Designing a minibinder against an Actinomycetes restriction endonuclease

The target is a restriction endonuclease from Actinomycetes, possibly a single domain of it.

Target sequence: LLEALTHEEFEYFVADLLRALGYQARVTPYVADGGVDVVAHKDPLGLEPPLLKVQCKHTAAVQSRPDVQRLIGTLSVGELGLFVTMGSYSRDAVDLERVRQDLRLLTGQDVVEMTLRHYKDLPQKWRSRMPMREIYVVDRESEGR

Starting binder, 63 residues: MKKILLRGKEVETDYTDDDKIYEFEFLGLPHIAIFKSDGGLIIFEYDKKTKEFYQVSKSEPKR

A model of the two together, with the target as the first chain:
């Protein structure tokens, strides 16, 4: 269901997910130098560091090291980068995350887990796009006779 | 540990009567989420080749 979002919808979804995590987040209208799609901060006025710069790639494809390096190139001193995709990352891209203190990479599985944990805190428009149906299990002992 | 049926297949998992179980679809595959009463989360993914659910994630309760 999340894979049915447009690229723009995914950006707004990620912003709302960050808000559910306690951030103040907004989708940026334009970034000429790296495609930063969302900016976030913890305090309501955005005066406390760090500023979180987020790039969103709504694709199941494996994200490359050069793509991640473009996000890094947008960071000023004290800023943090968050790359979010519905896919995964190459080993070379993951190696960048391992050695940098200012970068985090989220996979599609990470997005699903965060969405599930914060599902009730998401706006209704997203919850209706990813419906969850509660199910009940049958006790195996009752089958025995 | 408790054996439960997920779409007709037995799965041994840390499930109790207080847990909530949900079904959803992700990347075209059925998934099961078990929300533990203590805050833990277990996620299963359906494998079309074996026609069974496999645990793909288990997260500890929040602190």
């Amino acid at each position: 269901l999340l894979e049915a979002l447009t690229h723009e919808e995914f950006e707004y979804f990620v912003a709302d997910l960050l808000r559910a995590l306690g951030y103040q987040a907004r989708v940026t209208p334009y970034v000429a130098d790296g495609g930063v799609d969302v900016v976030a901060h913890k305090d309501p006025l955005g005066l406390e560091p760090p500023l979180l710069k987020v790039q969103c790639k709504h694709t199941a494809a494996v994200q490359s090291r050069p793509d991640v390096q473009r996000l890094i190139g947008t960071l000023s001193v004290g800023e943090l980068g968050l790359f979010v995709t519905m896919g995964s990352y190459s080993r070379d891209a993951v190696d960048l995350e391992r050695v940098r203190q200012d970068l985090r990479l989220l996979t599609g599985q990470d997005v699903v887990e965060m969405t599930l944990r914060h599902y009730k805190d998401l706006p209704q428009k997203w919850r209706s796009r990813m419906p969850m149906r509660e199910i009940y299990v049958v006790d195996r002992e009752s089958e025995g006779r | 540990m408790k054996k439960i049926l997920l779409r007709g297949k037995e799965v041994e998992t840390d499930y109790t009567d207080d847990d909530k179980i949900y079904e959803f679809e992700f990347l075209g595959l059925p998934h099961i989420a078990i929300f533990k009463s203590d805050g833990g989360l277990i996620i299963f993914e359906y494998d079309k080749k074996t026609k069974e659910f496999y645990q793909v994630s288990k997260s500890e309760p929040k602190r």

All structures and binding changes here are computed predictions of each variant's interface, not measurements.

Round 1 changes the binder with L27M, V56I and S57R. Loop residue L27 grazes target E3, while on strand 6, V56 has no steady contact and S57 brushes target E113. With these changes, the binder is expected to bind much more tightly, and it becomes the current lead. M27 packs against target M86, I56 meets Q109, and R57 forms salt bridges with D110 and E113. Arginine plausibly suits this acidic patch, though the changes share the credit.

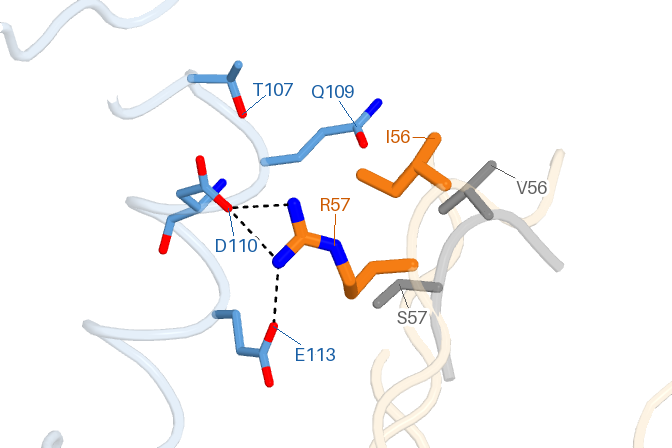
S57R and V56I near target Q109, D110 and E113, with old side chains gray, new ones orange and target residues blue. Only one of the repeated predictions is pictured each time, with dashes for its possible hydrogen bonds; a bond that most other predictions lack is treated as absent in the text.

Round 2 tries E10L, I21T and I56K. Binder E10 pairs with target R140, I21 lies against target I135 and V137, and I56 touches target Q109. Relative to the current lead, this is predicted to be a poorer binder, so it is dropped. Each position keeps its partners, but L10 cannot form a salt bridge, and the more polar T21 may suit its hydrophobic neighbors less well.

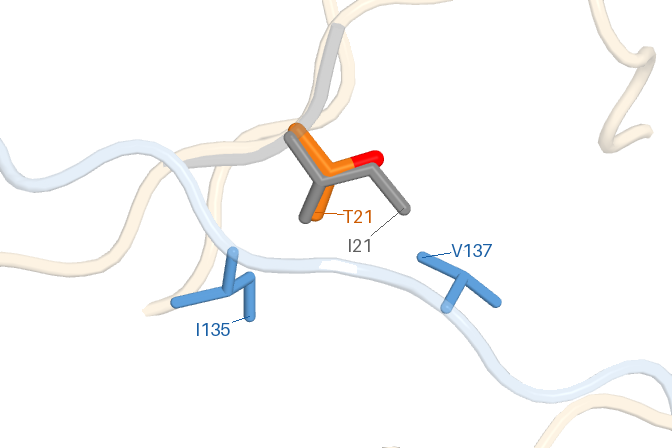
I21T beside target I135 and V137.

Round 3 brings V11I, I32L and E60D. Binder V11 has no steady contact, while I32 and E60 only skim target I135 and R117, respectively. Think of this set as a predicted upgrade to binding, and the new current lead. The changed residues make no new contacts, but binder F26 gains target F13 and T115, and M27 gains target L5. The benefit may come indirectly, from how the binder settles.

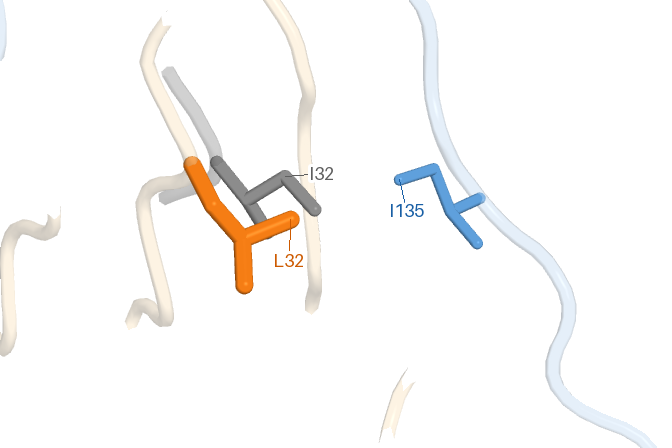
I32L near target I135.

Round 4 combines F24V, S59D and R63L. On strand 3, binder F24 rests on target V112, L116, M130 and M132. Binder S59 hydrogen-bonds to target E113 and R117, and R63 has no steady partner. Predicted binding goes down, and the lead stands. The pose shifts, V24 keeps only target L116 and M132, and D59 loses its hydrogen bonds. Valine probably underfills the hydrophobic site, and aspartate may be repelled by target E113.

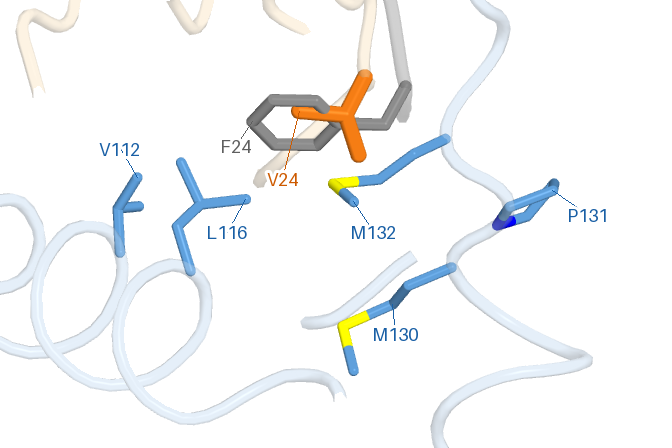
F24V among target V112, L116, M130 and M132.

Round 5 tests E23N, F26Y and K48M. Binder E23 pairs its backbone with target R133, F26 nestles among target F13, M86, V111, V112, T115 and M130, and K48 grazes target L1. Once these changes are in, modelled affinity is much lower, so none is kept. N23 preserves the backbone bond, but Y26 retains only M86 and V112 of that pocket, and both it and binder M27 now meet target E3. The added hydroxyl likely fits poorly in so nonpolar a site.

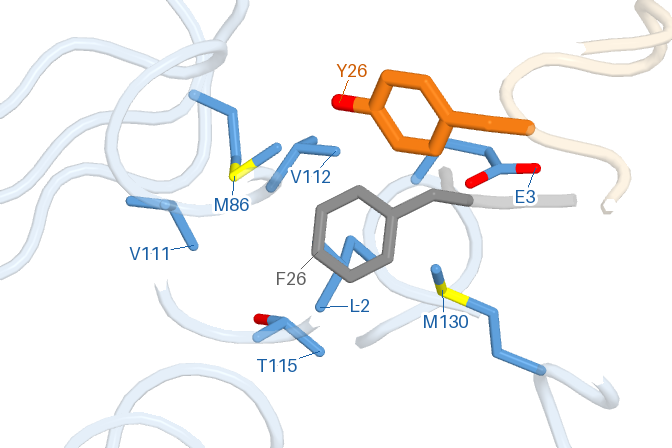
F26Y near target E3, M86, V111, V112, T115 and M130.

Round 6 joins F26Y with K2L and R57S. Binder F26 fills the pocket, K2 forms a salt bridge with target D139, and R57 bridges to target D110 and E113. With this trio, the binder is expected to bind far less tightly, and the lead holds. The salt bridges at both positions vanish, and Y26 again keeps only target M86 and V112. The repeat casts suspicion on tyrosine without isolating it.

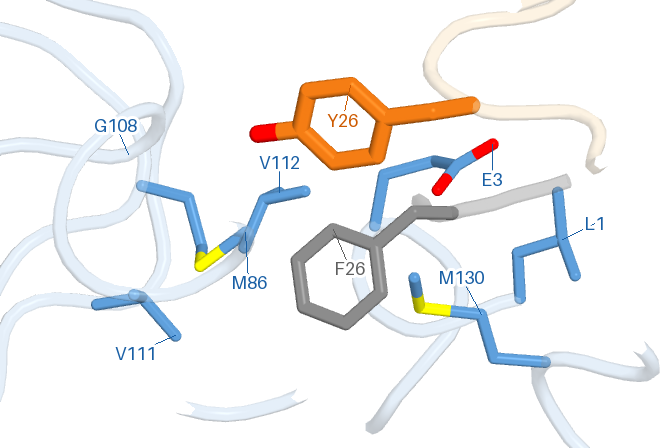
F26Y near target M86, V111, V112 and M130.

Round 7 introduces K2R, G28M and G39W. Binder K2 pairs with target D139, G28 brushes target L2 and A4, and the backbone of G39 hydrogen-bonds to target R117. Relative to the current lead, the variant is predicted to be a far poorer binder and is set aside. No reliable pose emerges. Bulky replacements for glycine could crowd the interface or strain the backbone, but the cause is unresolved.

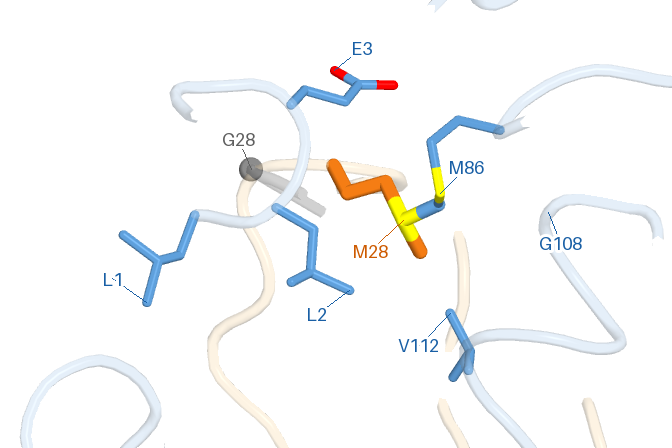
G28M near target L1, L2, E3 and M86.

Round 8 makes one change, R63N, at the binder's C-terminus, where R63 has no steady target contact. Think of it as neutral for predicted binding, and it is not carried forward. N63 finds no partner either, which probably explains the indifference.

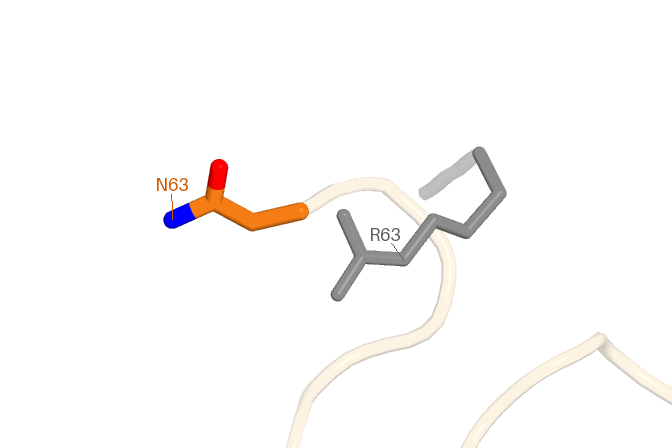
R63N, with the old binder laid onto the new pose and no target residue close enough to draw.

Round 9 tries F35W on strand 4, where binder F35 contacts target L116 and M132. Predicted binding stays about level, and the lead keeps F35. W35 holds target L116 and trades M132 for R117, so a larger ring appears to fit without adding anything overall.

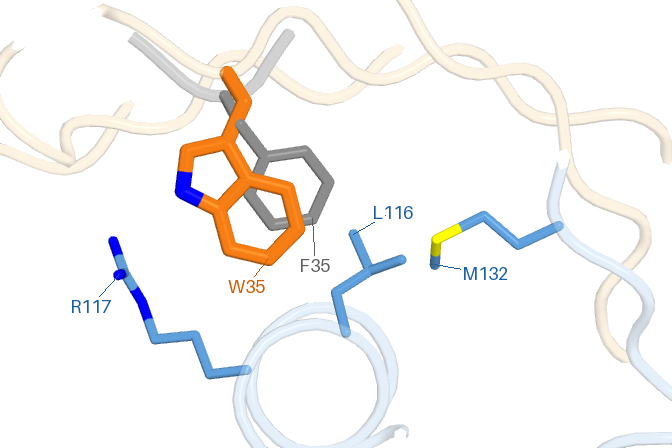
F35W beside target L116, R117 and M132.

Round 10 tests A33S, also on strand 4, where binder A33 only just reaches target L116. Once serine is in, computed affinity is higher, and this becomes the current lead. S33 packs against target L116, binder F24 trades target V112 for T115 and Y119, and binder E25 gains a backbone hydrogen bond with target P131. The slightly larger side chain may help seat the sheet, since no hydrogen bond from serine to the target appears.

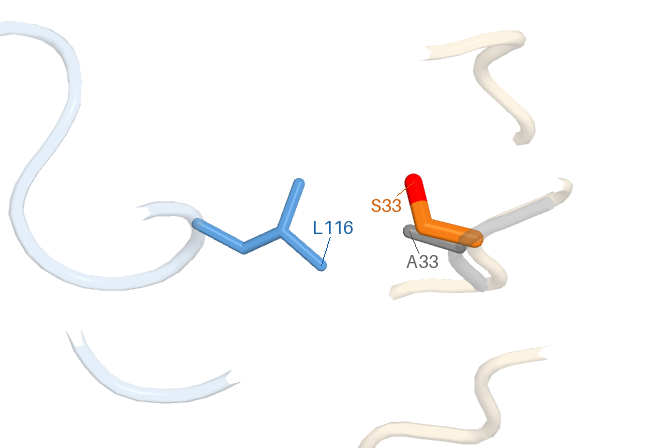
A33S next to target L116.

Round 11 applies F26N to the binder ring in the pocket around target F13, V111 and M130. With F26N, the binder is expected to bind much less tightly, so F26 stays. N26 merely brushes target L1, L2 and V112, and the contacts that binder F24 and E25 gained in round 10 disappear. This isolated change suggests that the pocket needs a large nonpolar occupant, which also steadies the rest of the strand.

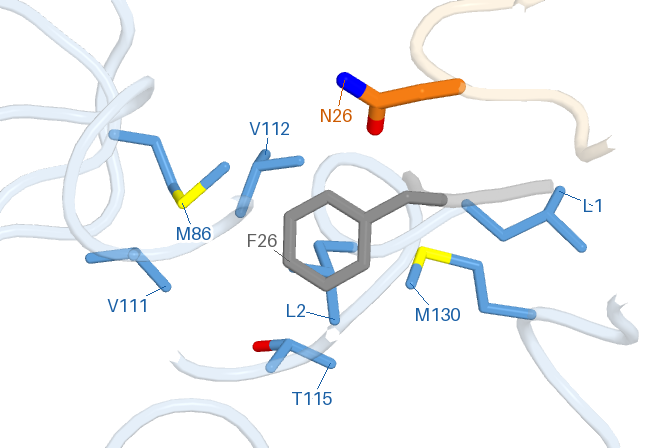
F26N near target M86, V111, V112, T115 and M130.

Round 12 combines Y15V, F35Y and G39E. Binder Y15 leans on target V137, F35 on target L116 and M132, and G39 bonds through its backbone to target R117. Relative to the current lead, this is modelled as a much weaker binder and is discarded. It has no dependable pose. Replacing G39 is shared with round 7, making it a suspect, though lost packing at binder position 15 could also matter.

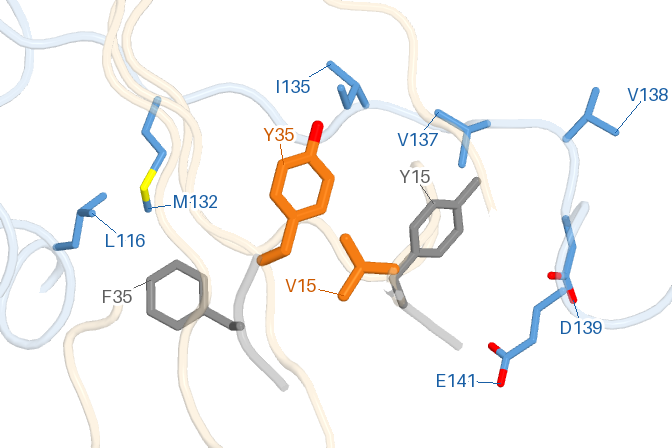
F35Y and Y15V, laid onto the earlier design's pose, near target L116, M132, I135 and V137.

Round 13 brings Y15F, T16Y and S33F. Binder Y15 touches target V137, T16 has no steady contact, and S33 sits against target L116. Think of these as a large predicted downgrade, leaving the lead in place. Again the pose is uncertain. Phenylalanine may be too big for a spot that accommodates alanine and serine, but the loop changes cannot be cleared.

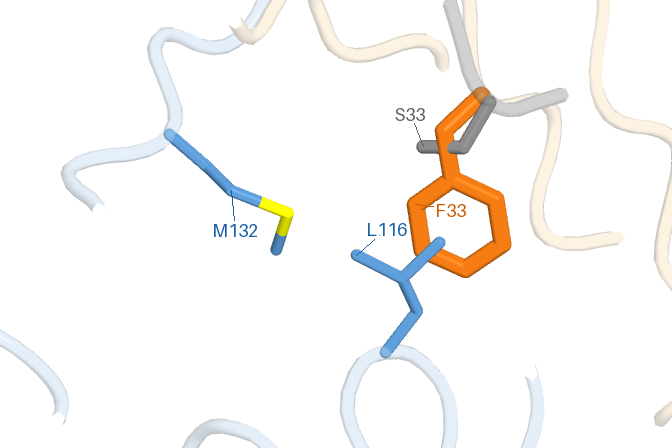
S33F near target L116 and M132.

Round 14 tries D17P in a binder loop, where D17 lies near the like charge of target D139. Predicted binding stays essentially put, and the change is not adopted. P17 has no steady contact, so any repulsion it removes was probably minor.

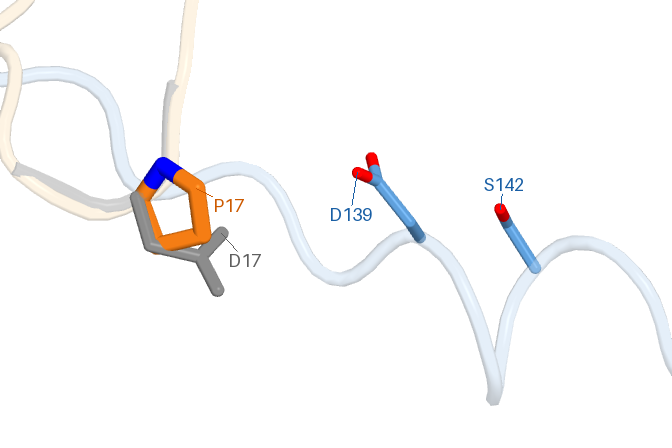
D17P near target D139 and S142.

Round 15 tests P61A in the binder's tail, where P61 has no lasting target contact. Once alanine is in, expected affinity is about the same, and the lead is unchanged. A61 also stays clear, consistent with the tail's end contributing little.

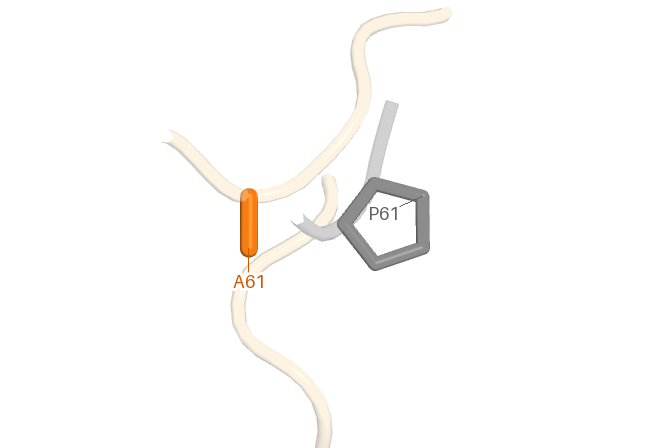
P61A, with no target residue close enough to draw.

Round 16 introduces K20E, E25P and K48E. Binder K20 forms a salt bridge with target E134, E25 pairs its backbone with target P131, and K48 has no steady partner. With these changes, the binder is expected to bind far more weakly, and they are dropped. E20 switches to target K120, and P25 loses the backbone bond. Proline lacks an amide hydrogen and tends to disrupt strands, so it and the charge reversal at position 20 are both plausible causes.

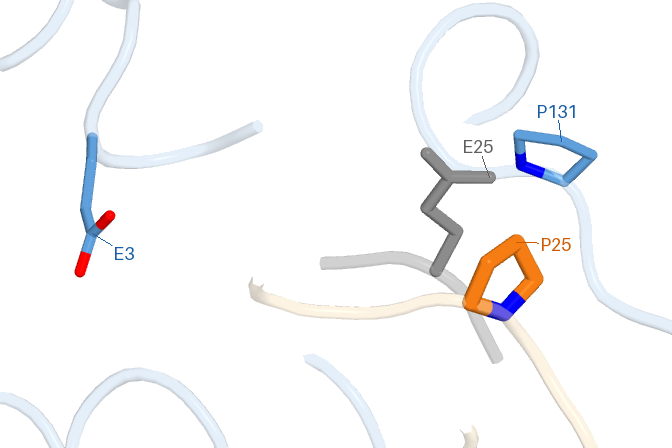
E25P near target E3 and P131.

Round 17 makes L41Q on strand 5, where binder L41 lies against the target helix at E113, L116 and R117. Relative to the current lead, L41Q gives a far poorer predicted binder, so leucine stays. This change alone leaves no trustworthy pose, suggesting that a polar amide cannot replace the hydrophobic packing here.

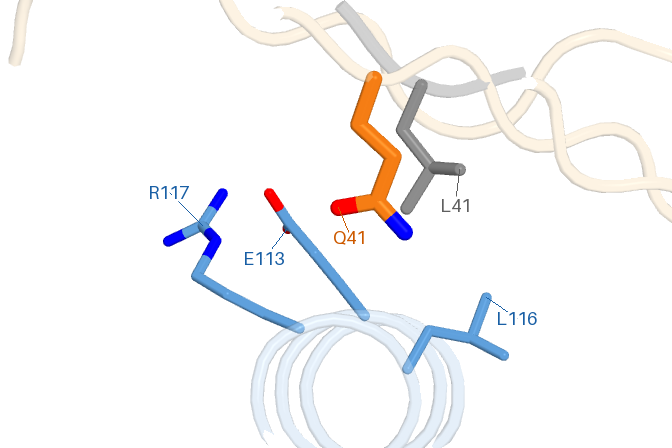
L41Q beside target E113, L116 and R117.

Round 18 combines K2W, I21F and R57N. Binder K2 pairs with target D139, I21 contacts target I135, and R57 bridges to target D110 and E113. Think of this set as a major downgrade to modelled binding, with nothing carried forward. W2 and F21 both reach target V137, but positions 2 and 57 lose their salt bridges. The added packing apparently does not compensate.

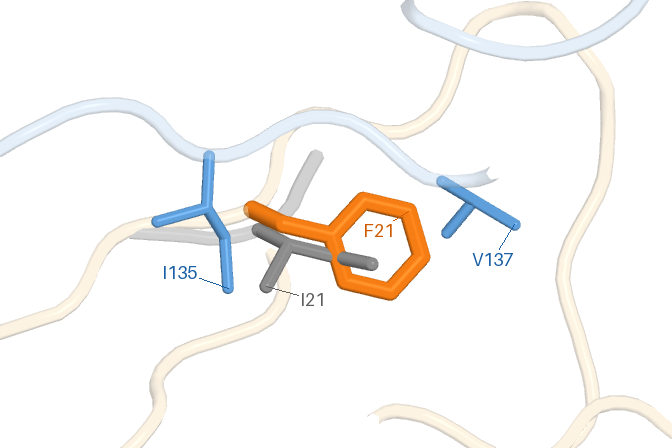
I21F beside target I135 and V137.

Round 19 tries S33A, R57S and S59Q. Binder S33 contacts target L116, R57 pairs with target D110 and E113, and S59 hydrogen-bonds to E113. Predicted binding falls sharply, and the lead stands. A33 only skims target L116, S57 has a hydrogen bond to E113 in place of the salt bridges, and Q59 rests on target R117. Undoing the round 10 gain and removing the arginine probably both contribute.

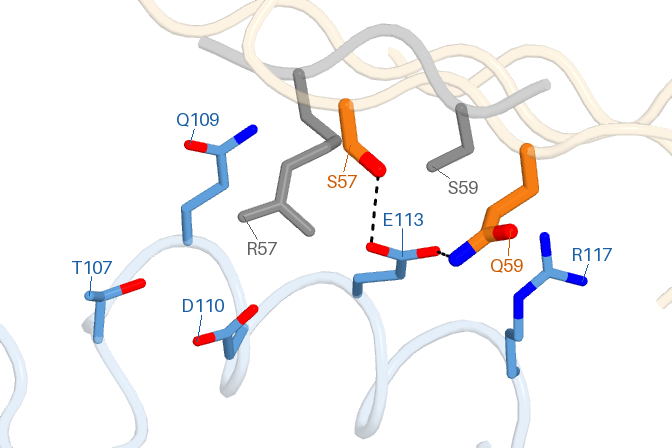
R57S and S59Q near target Q109, D110, E113 and R117.

The best design overall comes from round 10 and carries V11I, L27M, I32L, A33S, V56I, S57R and E60D. Its interface is confidently modelled, and it is predicted to bind far better than the start.

Final sequence: MKKILLRGKEIETDYTDDDKIYEFEFMGLPHLSIFKSDGGLIIFEYDKKTKEFYQIRKSDPKR

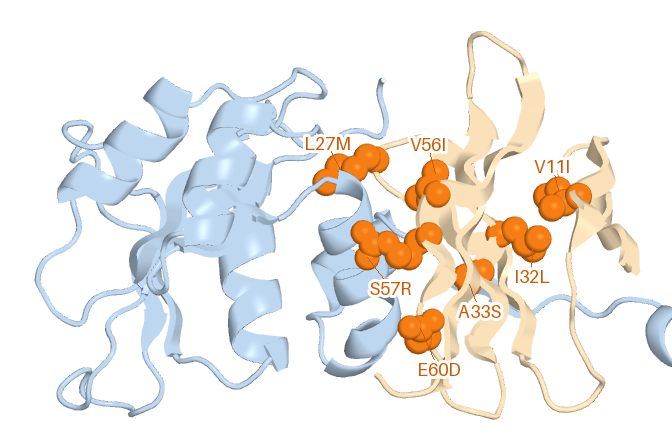
The final complex, with the target pale blue, the binder pale orange and side chains that differ from the start as orange spheres.

The predictions favor a binder that pairs the backbone of residues 21, 23 and 25 with target I135, R133 and P131, while covering the neighboring helix with hydrophobic side chains. Binder F26 in the pocket around target F13, V111 and M130, and binder L41 against target L116, have the clearest support, since a polar replacement of either alone is very costly. Binder F24 and M27 extend this packing, position 35 accepts phenylalanine or tryptophan, and position 33 does best with a small serine.

Around that core, the predictions favor complementary charges: binder R57 facing target D110 and E113, and, less certainly, K2 facing target D139 and K20 facing target E134. Evidence from combined changes argues for keeping binder Y15, G39 and S59, and for avoiding tyrosine at 26, proline at 25 and bulk at 33. The single changes tried at binder positions 17, 61 and 63 make little predicted difference.